User: This minibinder is designed against the laminin G-like domain of human pikachurin. How does it sit?

Target: IQYPQFFGHSYVTFEPLKNSYQAFQITLEFRAEAEDGLLLYCGENEHGRGDFMSLAIIRRSLQFRFNCGTGVAIIVSETKIKLGGWHTVMLYRDGLNGLLQLNNGTPVTGQSQGQYSKITFRTPLYLGGAPSAYWLVRATGTNRGFQGCVQSLAVNGRRIDMRPWPLGKALSGADVGEC

Starting binder: GFEVIEADANVEEGDALVVFQTEKGLLFFLFDYDEDTDPEVYFLDEDGDLYELEVDEEDLGDELEDYLKEAEKVAREAIEKAKKQ

Here is the predicted structure of the unmutated complex.
């Protein structure tokens, strides 16, 4: 009743990441029912070209990716998630440097390449999938949407109320259920 | 044969996407018509691993060449359809 359920072709949108061109922190609590699926995407465009950030599950490993325009950072969790279990992931990026922490595990770090250290965010923030999934494969590494539940989403220290506007912050969505 | 599962064009940005279903996974072609460059090509296998394929090489092999030719045809059709909007 309080949090969204996703079925593989679902998504929910929020405002683009604001005040995040230099740095951002995102925390997500989720329970996955499939080994692959896009959890988060926000970028310069809907086609995965140029600047973006994403979080995906690929063969039960989490992949945090971002591109400041001159090279994709890919940061992969050292452990795999357990299907049907709850997990917390924290993403942090400052300039070219990124960090991914799964649950209470050791953070994994990585870097984007090149001289540009800022990200232009113009799309909605997508949760659980995107309507342009096939376009986004080069950026995210998957064309599949998330299957499971998302219990919480926080951006830059602020929890986002995932209910539809005007009760919460969700701007649009497709095929979203309730957990 | 060629099984197209997605064909789309973005006329404002000069981009097109063609996706084929193959026996071993999905083959993606991303074209940029505003730039005189080769398409970006990716293969997504059944295990979910994504590979970038090099199409700027002199010899692509018969199978990839056939897919590239079909993708160019499908992309042109998608662009023509989108421009009639």
């Amino acid at each position: 009743i309080q949090y969204p359920q996703f079925f593989g072709h679902s998504y929910v949108t929020f405002e683009p990441l604001k005040n995040s061109y230099q740095a951002f922190q995102i925390t997500l609590e989720f329970r996955a029912e499939a080994e692959d699926g896009l959890l988060l995407y926000c970028g310069e465009n809907e086609h995965g070209r140029g600047d973006f950030m994403s979080l995906a599950i690929i063969r039960r490993s989490l992949q945090f990716r971002f591109n400041c325009g001159t090279g994709v950072a890919i940061i992969v969790s050292e452990t795999k998630i357990k299907l049907g279990g709850w997990h917390t992931v924290m993403l942090y990026r400052d300039g070219l440097n990124g960090l991914l922490q799964l649950n209470n595990g050791t953070p994994v770090t990585g870097q984007s390449q090149g001289q540009y250290s800022k990200i232009t965010f113009r799309t909605p923030l997508y949760l659980g999938g995107a309507p342009s999934a096939y376009w986004l494969v080069r950026a995210t590494g998957t064309n599949r949407g998330f299957q499971g539940c998302v219990q919480s989403l926080a951006v830059n220290g602020r929890r986002i109320d995932m209910r539809p506007w005007p009760l919460g912050k969700a701007l649009s969505g497709a095929d979203v259920g309730e957990c | 044969g060629f099984e197209v599962i997605e064909a789309d064009a973005n006329v404002e940005e000069g981009d097109a996407l063609v996706v084929f279903q193959t026996e071993k996974g999905l083959l993606f072609f991303l074209f940029d018509y505003d730039e005189d460059t080769d398409p970006e090509v990716y293969f997504l296998d059944e295990d979910g691993d994504l590979y970038e394929l090099e199409v700027d090489e002199e010899d692509l092999g018969d199978e990839l060449e056939d897919y590239l030719k079909e993708a160019e045809k499908v992309a042109r059709e998608a662009i023509e359809k989108a421009k009639k909007q």

Reply: Its sheet lies against a target helix. Binder I5, E6, D8, L17, V19, F28, L30, Y42 and L50 cover target Y134, W135, V137 and R138. Around them, acidic binder residues pair with target R49, R59 and R138. All structures and outcomes here are computed predictions, not measurements.

User: With that as the template, take V19→F, L26→R and F28→I. V19 and F28 rest on target Y134, F28 also meets V137, and L26 grazes Y134 and N143. True or false: these edits strengthen binding.

Reply: False; predicted binding gets weaker, and the template stays. No reliable pose emerges, so contacts cannot show which edit is responsible.

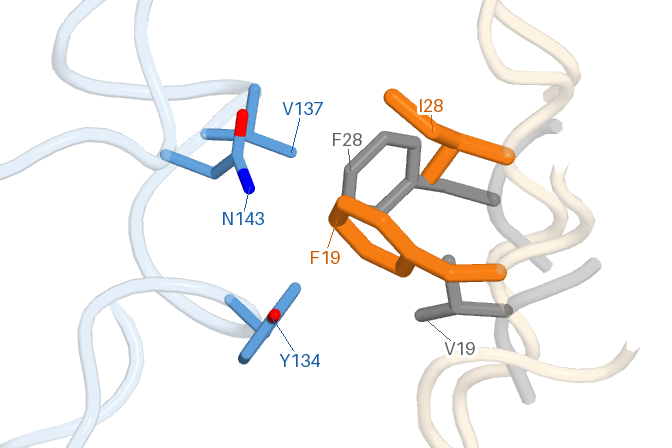
V19→F and F28→I near target Y134, V137 and N143, with old side chains gray, new ones orange and target residues blue. These views use one predicted model apiece and draw its polar contacts as dashes; the text counts only contacts that most of the models share.

User: E40→L replaces a fourth-strand glutamate that forms a salt bridge with target R138. Does this variant bind less or more avidly?

Reply: Far more avidly, by prediction, and it becomes the template. L40 lies against R138, which loses its contact with binder L30. Binder E13 gains a salt bridge to target R49, and binder D47 a backbone hydrogen bond to target R59. The benefit may come from this wider resettling rather than from leucine itself.

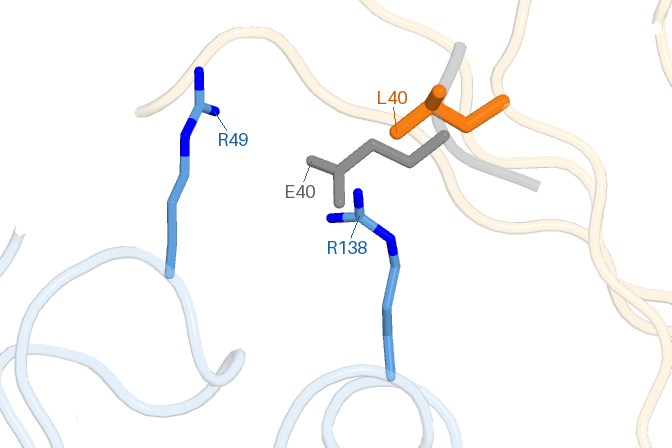
E40→L with target R49 and R138.

User: Next come I5→T, L17→F, V19→L and F28→W. All four sheet positions touch target Y134, V19 only faintly; L17 also meets W135, and F28 meets V137. Is the variant affinity-enhancing, affinity-reducing or neutral?

Reply: Strongly affinity-reducing in the prediction, with no dependable placement, so the template stays. Larger side chains may crowd the target helix, though no edit is isolated.

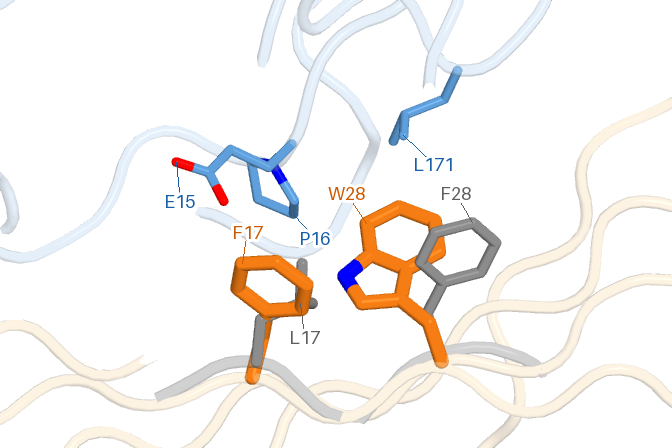
F28→W and L17→F with target E15, P16 and L171, the old binder laid onto the new pose.

User: Binder L30 brushes target W135, fifth-strand G48 brushes target G141, and E65 in the binder's helix has no lasting contact. How do L30→F, G48→S and E65→K affect the favourability of binding?

Reply: Predicted favourability goes up, and all three carry forward. F30 packs against target W135 and R138. S48 hydrogen-bonds to target D36 and makes a backbone hydrogen bond with R59, while K65 stays unengaged. The broader ring and added hydroxyl are plausible contributors, but their shares are unknown.

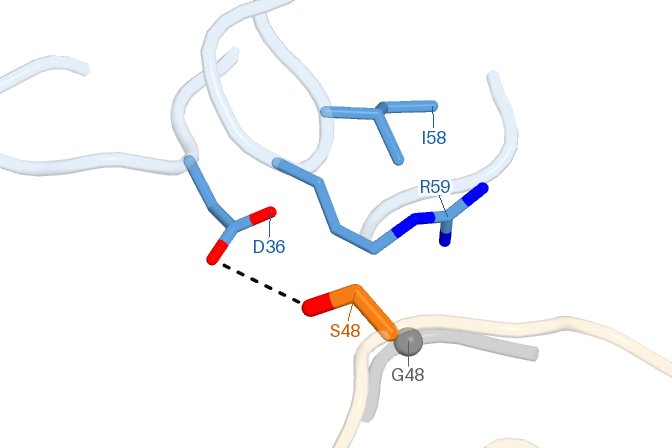
G48→S with target D36, I58 and R59.

User: Suppose F30→L and S48→G undo those two, alongside N10→D and V19→I. N10 hydrogen-bonds to target H47, and V19 rests on Y134. Would this variant bind less well?

Reply: Yes, far less well as modelled, so the template holds. D10 and I19 still touch their partners, but the hydrogen bonds from positions 10 and 48 vanish, and L30 misses target R138. Binder D15 and D32 also lose their salt bridges to target R49. These losses probably add up.

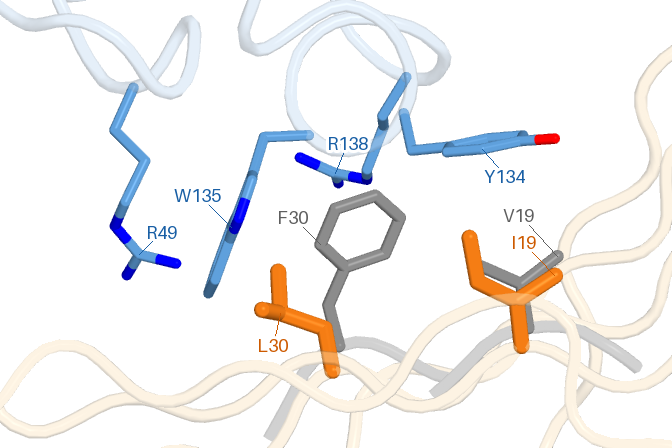
F30→L and V19→I with target R49, Y134, W135 and R138.

User: Third-strand D32 pairs with target R49. Does D32→E weaken or strengthen binding?

Reply: Neither; predicted binding is about steady, and the template keeps D32. E32 preserves the salt bridge, and binder F30 picks up target V137. The flexible arginine presumably accommodates either length of acid.

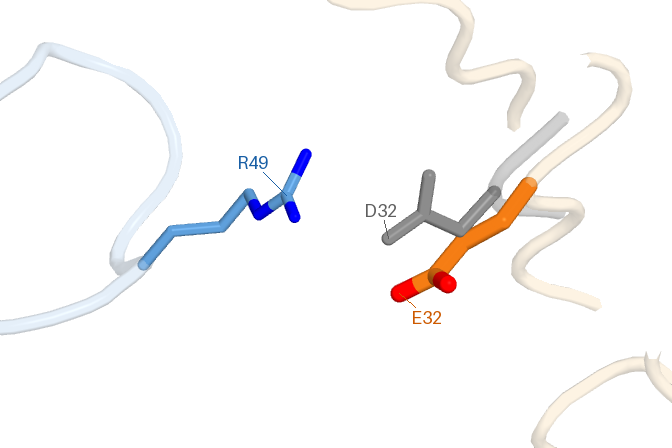
D32→E with target R49.

User: E12→P, E13→G and T37→V fall in binder loops, and only E13 grazes the target, at R49. True or false: they strengthen binding.

Reply: False; computed binding is essentially unchanged, and none is kept. The new residues make no lasting contacts, and binder N10 stops packing against target H47. These loop side chains seem to contribute little.

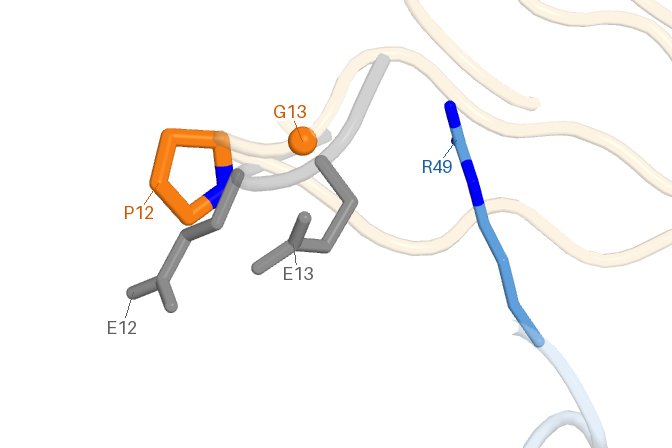
E13→G and E12→P with target R49.

User: Now N10→S, D49→N and E57→P. First-strand N10 hydrogen-bonds to target H47, fifth-strand D49 forms a salt bridge with target R59, and loop residue E57 is unengaged. Is binding less or more avid?

Reply: More avid, the prediction says, making this the template. S10 only skims H47, but binder E13 now packs against that histidine and binder D15 hydrogen-bonds to it. N49 holds R59 through a hydrogen bond. P57 has no stable contact, though proline might stiffen its loop. Any of these could contribute.

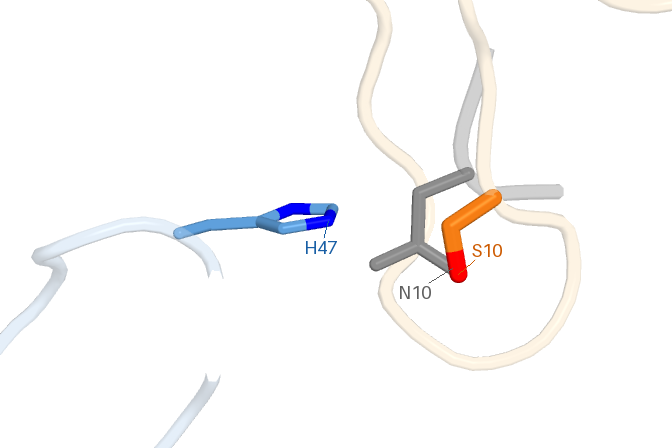
N10→S with target H47.

User: In the sheet, F30 covers target W135 and R138, L44 meets target N143, and S48 bonds to target D36 and R59. Classify the variant with F30→S, L44→T and S48→V.

Reply: It is predicted to be strongly affinity-reducing, and the template stands. S30 loses hold of the target, T44 hydrogen-bonds to N143, and V48 lies against target D36, T142 and R144. The new contacts apparently cannot replace the aromatic ring and the hydrogen bonds at position 48.

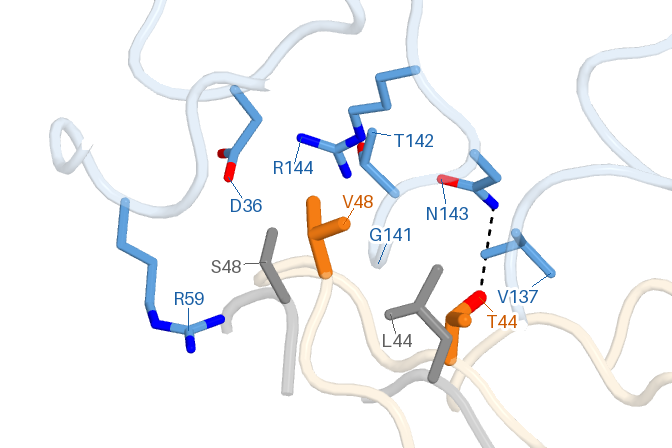
S48→V and L44→T with target D36, R59, V137 and G141 through R144.

User: L17 sits against target Y134 and W135, F30 against W135 and R138, and D32 pairs with R49. What do L17→W, F30→W and D32→W do to the favourability of binding?

Reply: Computed favourability falls sharply, leaving the template unchanged. The pose is too uncertain to interpret, but three tryptophans may overfill this face of the sheet, and one removes an acidic partner for target R49.

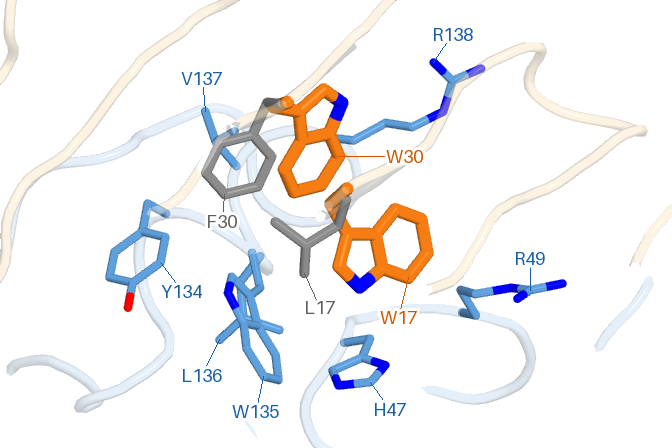
F30→W and L17→W with target H47, R49 and Y134 through R138, the old binder laid onto the new pose.

User: Third-strand L26 lightly touches target Y134 and N143. Would L26→Q bind less well than the template?

Reply: Yes, it is expected to bind less well, so the template stays. Q26 gains a hydrogen bond to N143, so the contacts do not explain the decline.

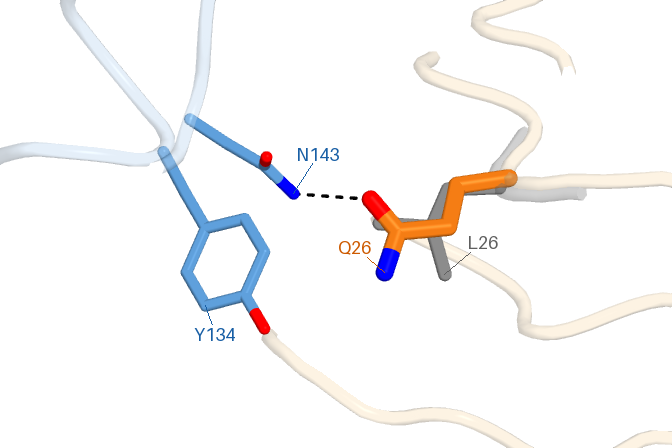
L26→Q with target Y134 and N143.

User: Combine L26→Q with E23→D, L40→E and L53→E. L40 now only brushes target R138, and loop residues E23 and L53 have no lasting contacts. Does this weaken or strengthen binding?

Reply: It slightly strengthens predicted binding, and all four enter the template. Q26 bonds to target N143, E40 restores the salt bridge to R138, and both loop positions stay unengaged. The single edits favored leucine at both 26 and 40, so these effects seem to depend on the surrounding sequence.

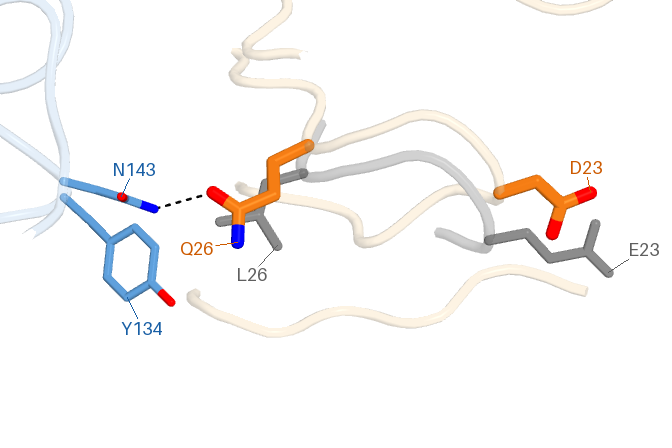
L26→Q and E23→D with target Y134 and N143.

User: Fifth-strand L50 rests on target V137. True or false: L50→I strengthens binding.

Reply: False; modelled binding is about the same, and L50 stays. I50 reaches target V137 and G141, while binder I5 and V19 slip off target Y134. The backbone hydrogen bond to target R59 moves from binder S48 to D47. Gains and losses may cancel.

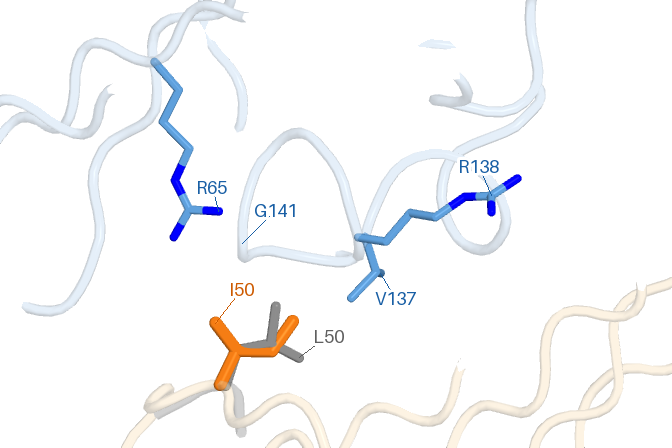
L50→I with target R65, V137, R138 and G141.

User: Y33→F and E46→N lie in binder loops and R76→K in its helix, all without stable target contacts. Does this variant bind less or more avidly?

Reply: About equally avidly, by prediction, so the template is retained. The replacements also stay off the interface, which likely explains the result.

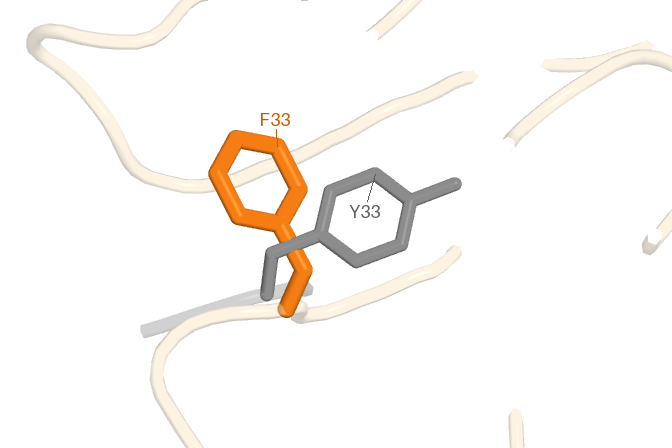
Y33→F, with no target residue close enough to draw.

User: Which design comes out best overall?

Reply: The current template, predicted to bind far better than the start and in a confident pose. It carries N10→S, E23→D, L26→Q, L30→F, G48→S, D49→N, L53→E, E57→P and E65→K, with position 40 back at glutamate.

Final binder: GFEVIEADASVEEGDALVVFQTDKGQLFFFFDYDEDTDPEVYFLDEDSNLYEEEVDPEDLGDELKDYLKEAEKVAREAIEKAKKQ

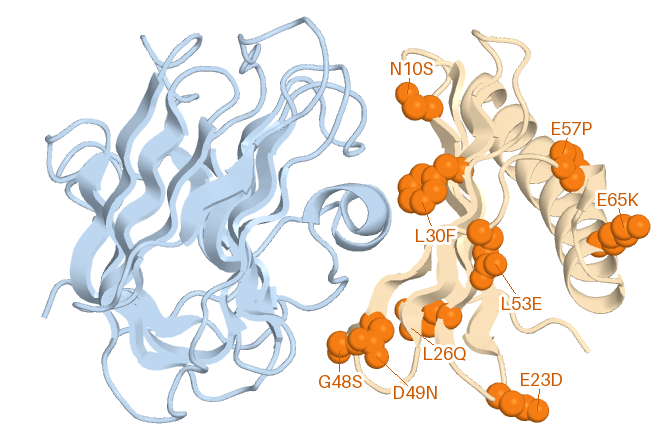
The final complex, with the target pale blue, the binder pale orange and side chains that differ from the start as orange spheres.

User: What does this target want from a binder?

Reply: The predictions favor a fitted hydrophobic surface over target Y134, W135, V137 and R138: aliphatic side chains at binder positions 5, 17, 19 and 50, and aromatic rings at 28, 30 and 42.

Around it, they favor polar partners: binder D8 for target W135, D15 for H47 and R49, S48 for D36 and R59, and N49 for R59. The evidence comes mostly from grouped edits, and for binder D8, D15 and Y42 from contacts alone. Binder position 32 accepts either acid, while the choices at 26 and 40 appear to depend on context.

They disfavor enlarging several central sheet residues at once, or giving up binder F30 and S48 together. An extra hydrogen bond does not guarantee better predicted binding, and edits confined to largely unengaged positions change little.